User: The target is the antibiotic biosynthesis monooxygenase from Nitrosocosmicus: MSTPNNQVRVIVLINAKEGKKQELLDLFMPLINPPRKREGNISYTFNSSIEDPNELLFDEVWESKEAYDKHYNSQESVELRAKVQNLVSKPIEFKLFREITAS

The starting antibody Fv is: VH: QVQLQESGAEVMKPGASVKISCKATGYTESYGYYEWMKQRPGGGLEYIGEIVPYNGYIYYNEKFKGKATFTADTSSNTAYMQLSSLTSEDSAVYYCARSDYNGTYWGQGTTLTVSS VL: DIELTQSPATLSVTPGDSVSLSCRASQSVSWLLHWYQQKSHEPPRLLIKYTSSRQSGIPSRFSGSGSGTDFTLSINSVETEDFGMYFCGQSYNDLKTFGGGTKLEIK

Structure prediction before any mutation:
Amino acid sequence: MSTPNNQVRVIVLINAKEGKKQELLDLFMPLINPPRKREGNISYTFNSSIEDPNELLFDEVWESKEAYDKHYNSQESVELRAKVQNLVSKPIEFKLFREITAS
Amino acid sequence: QVQLQESGAEVMKPGASVKISCKATGYTESYGYYEWMKQRPGGGLEYIGEIVPYNGYIYYNEKFKGKATFTADTSSNTAYMQLSSLTSEDSAVYYCARSDYNGTYWGQGTTLTVSS
Amino acid sequence: DIELTQSPATLSVTPGDSVSLSCRASQSVSWLLHWYQQKSHEPPRLLIKYTSSRQSGIPSRFSGSGSGTDFTLSINSVETEDFGMYFCGQSYNDLKTFGGGTKLEIK
């Protein structure tokens, strides 16, 4: 039985400064579809918190950590992080996980 | 170093079809995506669309739907664009470009001449 | 379609001059505006990506600025190899579009 033992899930938590949420959305939204067509990406969704209107989340699944690292270190990603750093109330969190499956 | 090689210049009659190839060399990985552009003599660039071989995503500029068809062969790192029902309006230089996380690279261009 | 309008259409300069080329979008393209150079009978070459990111191998005399709808490519101390056509292009949506170009020529 094959397993997706190299796959990683990445949770990115973003906290907008008060009054800056729309500006953040304007930076991210044009990129959501193109990231989904990138090699090594399995899924890529951008979510708004039901509980905190200023909290946003990317839920990403990549074929491997290497694939994710290439995306994270891409010029597009570096430029995006530089543009958003003054729009967030705290540093963006990037958390990497592996799925725990029942057998 | 990445290089993109397009197929050679084509002289075609109205009503025919042509298939332009774009082969990427210098990569050992099977990822990235291809874009196609049209440029008439003395004119600007016009975007035809893109193909992502990894997941099969294809986008066509509405102006080129029915005119252009994209395919790709990941085993040979080659993308293709077929142009159908050729008219003189299709005479142009056609460029492919390949993008990945490291950058964007353009082919040398394929000159298409459609004459009766 | 997002229309990109470049001005001026032609810019005649002496080597050593500094110049600015303008690109205006019909609607916001955020930061997703790029600059290309094209010399006669050659494919376009990407100079600046994402408004201000100079690509590898591009001289530091090239710089980009702007946001939203108004963008500028600056060339400080133009050199003879800089003459040619310059296009802006946007990747804000799936339908990418290009400006009509600015011809940089020797006075």

Where does it sit?

Expert: On a largely helical surface. The heavy chain (HC) meets target R36 to G40, K70, H71 and S74. The light chain (LC) covers target L27, P30, L31 and the helix from Q75 to K83. Numbering runs sequentially along each chain, without an antibody scheme. All structures and binding effects here come from predicted complexes and their scoring, not from measurement.

User: What happens with HC E29D and LC W31E?

Expert: This mutant is predicted to bind far worse, with no reliable placement. At the start, HC E29 forms a salt bridge with target K70, and LC W31 lies against target L27, L31, E79, L80 and K83. A carboxylate probably suits those leucines poorly, though the replacements are not separated. The start remains the incumbent, the design to beat.

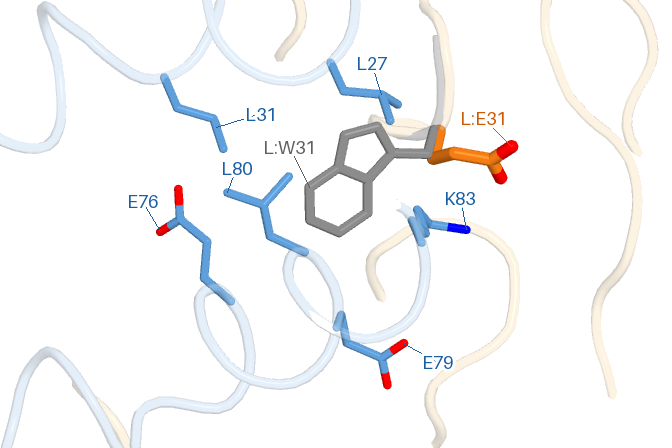
LC W31E on the earlier pose by target L27, L31, E79 and L80, with the old side chain gray, the new orange and target residues blue. Each close-up shows one of several predicted models, with close polar atoms joined by dashes; some don't hold up in repeat predictions, and the text doesn't count them.

User: And HC S30R and G32I with LC L32K?

Expert: The modelled interaction gets far weaker, and the pose is uncertain. HC S30 and the backbone of HC G32 originally hydrogen-bond to target E39, while LC L32 covers target P30 and L31. Isoleucine may crowd the loop, and lysine brings charge to a nonpolar patch.

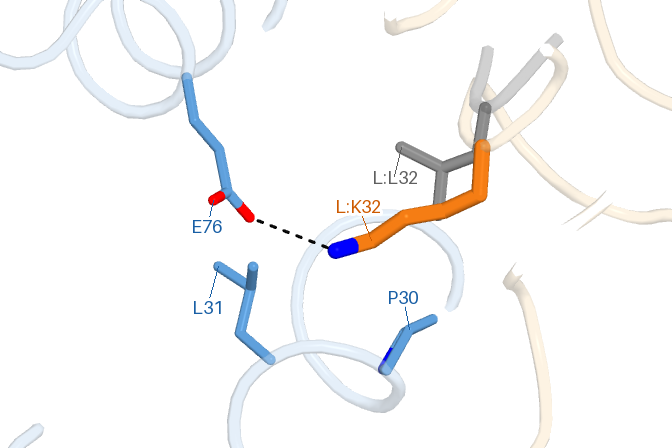
LC L32K beside target P30, L31 and E76.

User: What about HC E50P and Y101F?

Expert: By the model, this mutant is far less likely to bind, and it finds no dependable position. Proline cannot keep the salt bridge from HC E50 to target K37. Phenylalanine removes the hydroxyl of HC Y101, which nestles among target R38, K70, H71 and S74. Either loss could matter.

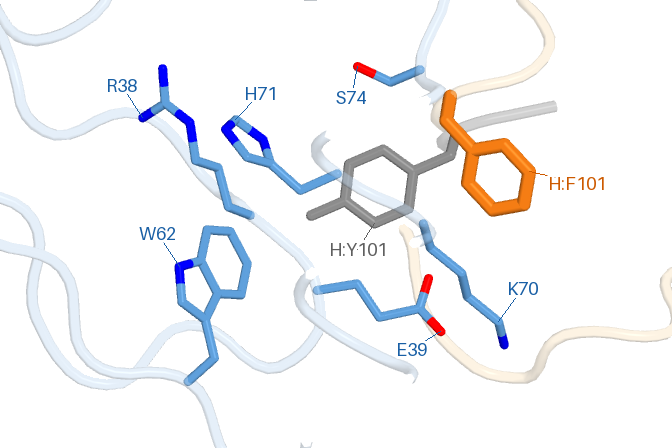
HC Y101F among target R38, K70, H71 and S74.

User: How do HC N55K and N102D fare?

Expert: The pair is predicted to bind better and becomes the incumbent. HC 55 trades a hydrogen bond to the backbone of target R36 for one to that of N41, plausibly through lysine's longer reach. HC 102 has no consistent contact before or after. Elsewhere, LC D94 gains a salt bridge with target K37, and LC S53 loses its hydrogen bond to target Q75. Neither replacement earns sole credit.

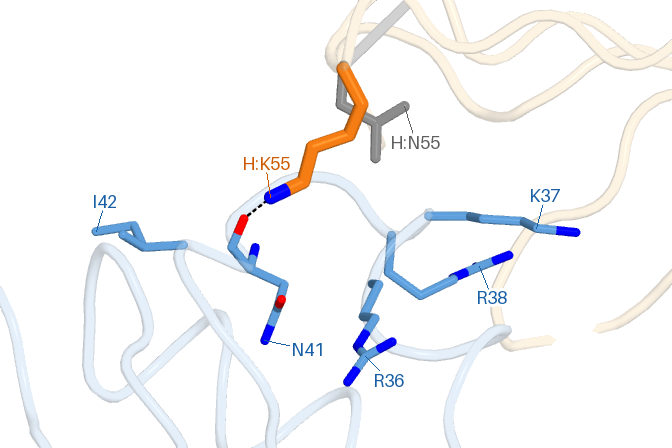
HC N55K near target R36, K37 and N41.

User: What do LC W31K and Y50Q do on that background?

Expert: The result is far inferior by the score, with no trustworthy pose. It gives up the tryptophan on the target's leucines and the tyrosine that lies along target Q75 and E76, hydrogen-bonding to the latter. Flexible polar side chains probably replace those broad surfaces badly.

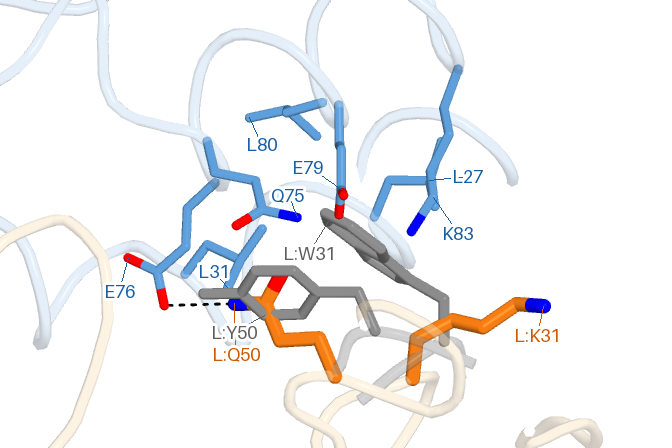
LC W31K and Y50Q with target L31, Q75, E76 and L80.

User: And HC E29H with S30R?

Expert: Predicted binding is about unchanged, so the incumbent stays. HC E29 now sits near the like charge of target E39, which histidine only grazes. HC 30 keeps its hydrogen bond to target E39 through its backbone, which may explain the tolerance. That shifts suspicion in the earlier S30R mutant toward HC G32I or LC L32K.

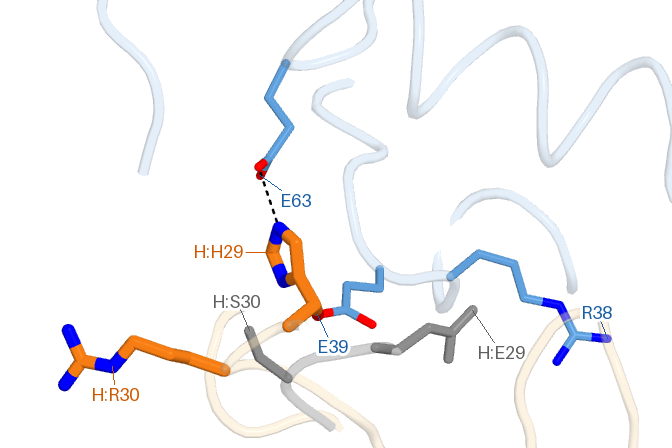
HC S30R and E29H near target R38, E39 and E63.

User: What follows from HC Y33Q and K55S?

Expert: A far weaker modelled interaction. HC 33 loses its faint contact with target R38, and serine merely brushes target K37 where lysine bonds to the target's N41 backbone. HC Y101 also comes away from target R38, K70 and H71, suggesting a wider shift in the fit.

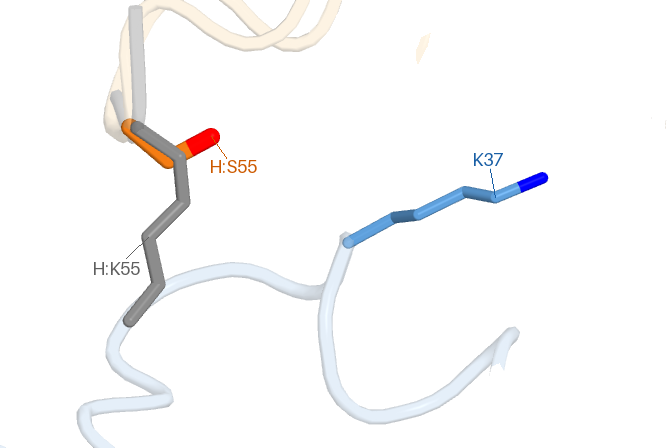
HC K55S by target K37, with the old binder laid onto the new pose.

User: How about HC V52I and K55N?

Expert: This mutant is predicted to bind worse. Isoleucine rests on target K37 as valine does, but asparagine only skims target R36 and K37. The lost hydrogen bond to target N41 is a plausible cause, though isoleucine's bulk may contribute.

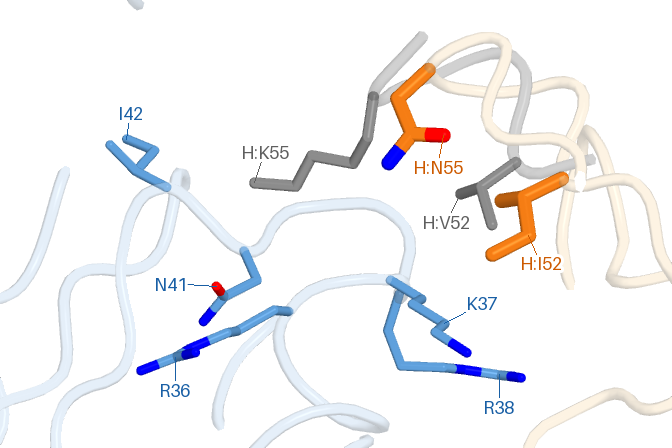
HC K55N and V52I beside target R36, K37 and N41.

User: And HC V52D and Y101M with LC L32F?

Expert: Binding is far less likely, by the model, and the new contacts cannot be trusted. The replacements alter the packing of HC V52 on target K37, HC Y101 around target H71, and LC L32 on target P30 and L31. Their effects cannot be untangled.

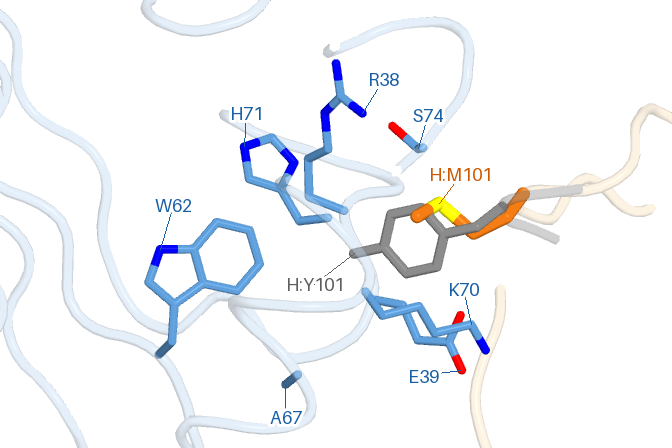
HC Y101M among target R38, K70, H71 and S74.

User: What if HC V52I comes with K55A?

Expert: It is far inferior to the incumbent by the score, and has no settled pose. Alanine lacks the side-chain donor that reaches the target's N41 backbone. Only HC 55 distinguishes this from the V52I and K55N mutant, so asparagine outperforms alanine here, perhaps through its length and polarity.

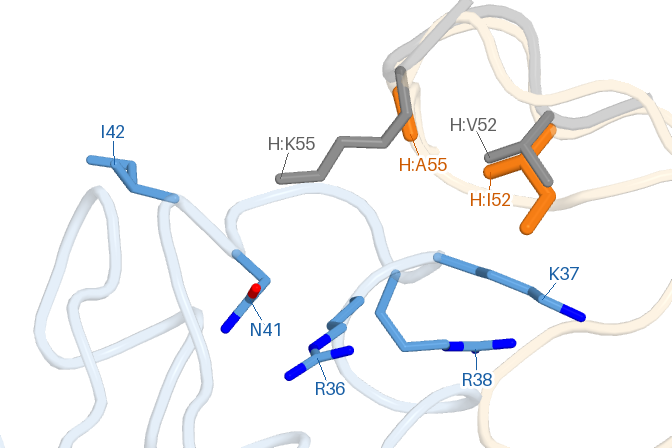
HC K55A and V52I on the earlier pose, near target K37 and N41.

User: What about HC Y54Q and S99I with LC K96I?

Expert: The modelled interaction gets stronger, and all are carried forward. HC 99 goes from grazing target R38 to hydrogen-bonding it through the binder's backbone. HC 54 gives up packing on target E39 and a hydrogen bond to target E63, while LC 96 has no lasting contact either way. HC Y31 exchanges a hydrogen bond to target E39 for one to the target's K37 backbone and settles against R38, and LC D94 loses its salt bridge. The benefit may lie in reseated loops.

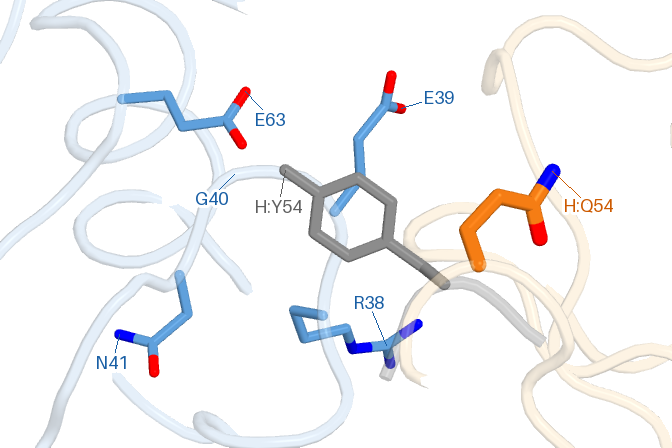
HC Y54Q near target E39, G40 and E63.

User: And HC S30T and Y33L with LC D94Q?

Expert: They are about level by the score and are not kept. HC 30 loses a marginal contact with target E39, and LC 94 stays peripheral, near target N33. HC Y33 packs against and hydrogen-bonds to target K37, which leucine hardly reaches. New packing of HC K55 on that lysine may compensate.

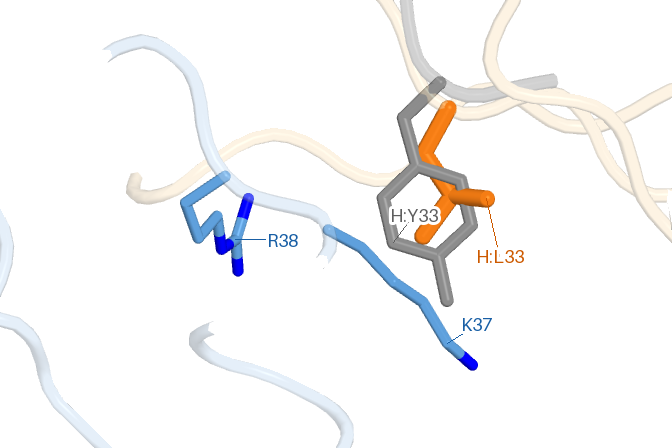
HC Y33L beside target K37 and R38.

User: How does HC K55T do with LC W31F and S53Q?

Expert: It is predicted to bind far worse, without a credible placement. In the incumbent, HC K55 bonds to the backbone of target R38 and N41, LC W31 spans target L31, E76, E79, L80 and K83, and LC S53 hydrogen-bonds to target E79. Shorter reach or a smaller ring could be responsible, as could the longer glutamine.

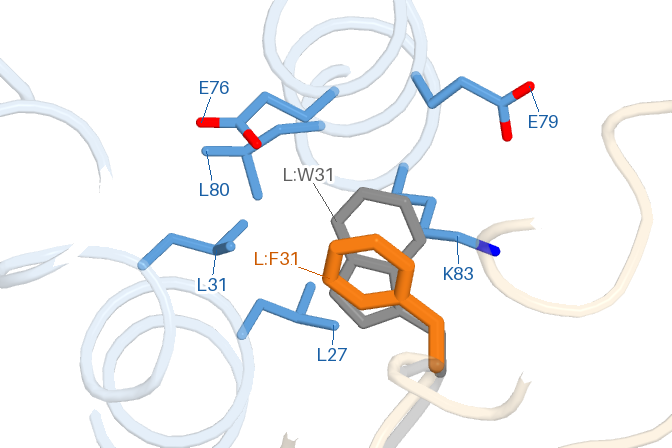
LC W31F on the earlier pose, by target L31, E79, L80 and K83.

User: What about HC G103N and LC Y50L?

Expert: This mutant is superior by the score and becomes the incumbent. Leucine loses tyrosine's hydrogen bond to target E76 but lies against Q75, E76 and now E79, so an aromatic ring seems unnecessary here. HC 103 still makes no stable contact, yet neighbouring HC D102 now meets target Q75 and hydrogen-bonds to its backbone, perhaps because replacing glycine reshapes the loop. Target R38 gains packing from HC Y33 and loses its bond to HC I99.

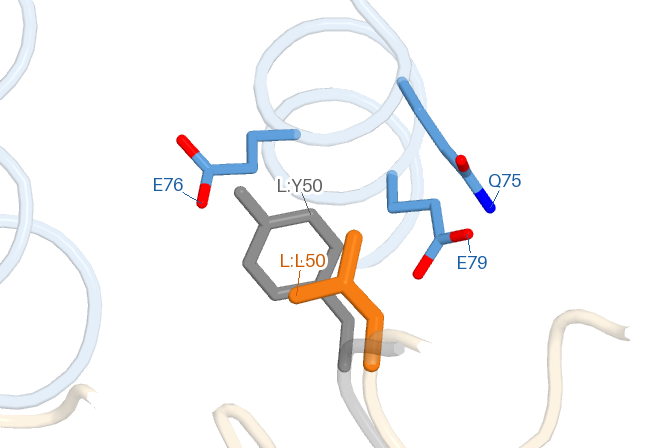
LC Y50L against target Q75, E76 and E79.

User: And HC Y101R with LC L32K?

Expert: The modelled interaction becomes far weaker. Of tyrosine's packing partners, arginine keeps only target K70, whose like charge probably repels it. LC K32 still covers target P30 and L31, adding a hydrogen bond to the P30 backbone and a salt bridge with target E76. Meanwhile HC Y31, HC Y33 and LC W31 lose interactions, so a new salt bridge need not mean a better interface.

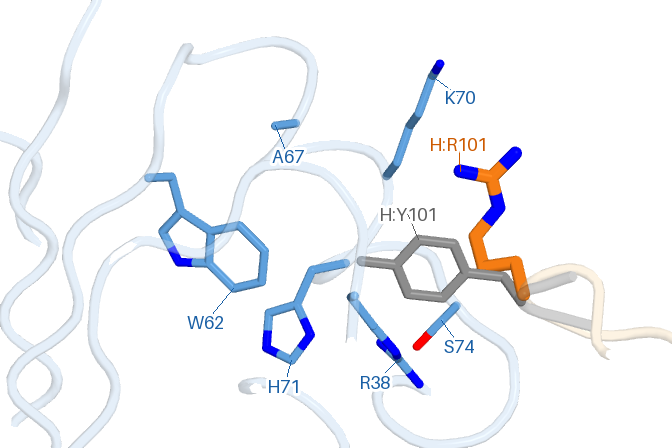
HC Y101R among target R38, K70, H71 and S74.

User: What do HC V52R, Y57L and Y101F give?

Expert: A mutant that is less likely to bind, by the model. Arginine contacts target K37 more fully than valine, and leucine keeps tyrosine's contact there. Phenylalanine retains target R38, K70 and S74 but loses H71. HC K55 gains contacts, while HC Y31 loses its hold on target K37 and R38. The missing hydroxyl at HC 101 may matter, but it is not isolated.

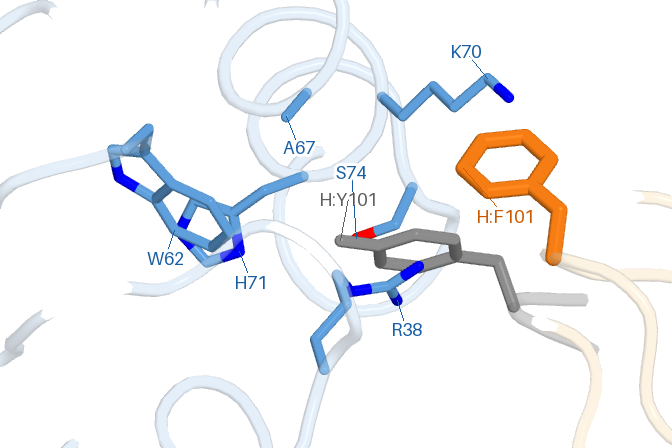
HC Y101F with target R38, W62, K70 and H71.

User: Which design is best overall?

Expert: The one carrying HC Y54Q, N55K, S99I, N102D and G103N with LC Y50L and K96I. It has a confidently modelled interface and is predicted to bind far better than the start: VH: QVQLQESGAEVMKPGASVKISCKATGYTESYGYYEWMKQRPGGGLEYIGEIVPQKGYIYYNEKFKGKATFTADTSSNTAYMQLSSLTSEDSAVYYCARIDYDNTYWGQGTTLTVSS VL: DIELTQSPATLSVTPGDSVSLSCRASQSVSWLLHWYQQKSHEPPRLLIKLTSSRQSGIPSRFSGSGSGTDFTLSINSVETEDFGMYFCGQSYNDLITFGGGTKLEIK

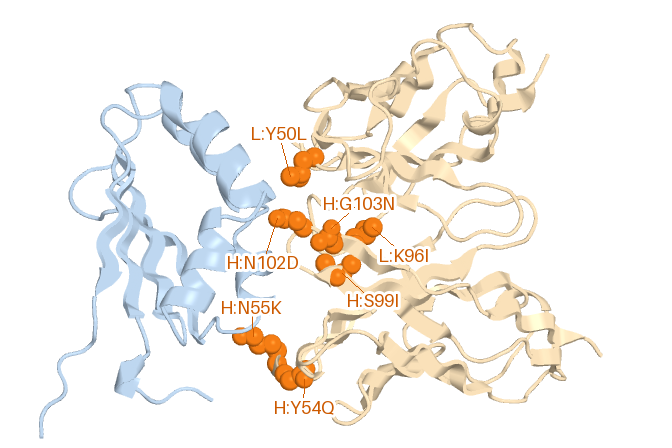
The final complex, with the target pale blue, the binder pale orange and side chains that differ from the start as orange spheres.

User: What does this target want from a binder?

Expert: The predictions favor surrounding target K37 and R38: acids at HC E50 and LC D94 pair with K37, while HC Y31, Y33 and Y57 supply packing. They also favor a long donor, HC K55, for the target's loop backbone, and tyrosine at HC 101 between target R38, K70, H71 and S74. A large aromatic at LC 31 and leucine at LC 32 suit the nonpolar patch around target L31, while LC L50 and HC D102 engage the helix at target Q75.

Because replacements come in groups, the cautions are inferences. The predictions disfavor charge at LC 31 or 32, shortening HC K55, proline at HC 50 and replacing HC Y101, especially with a positive charge beside target K70. HC 30 and 54 appear more forgiving.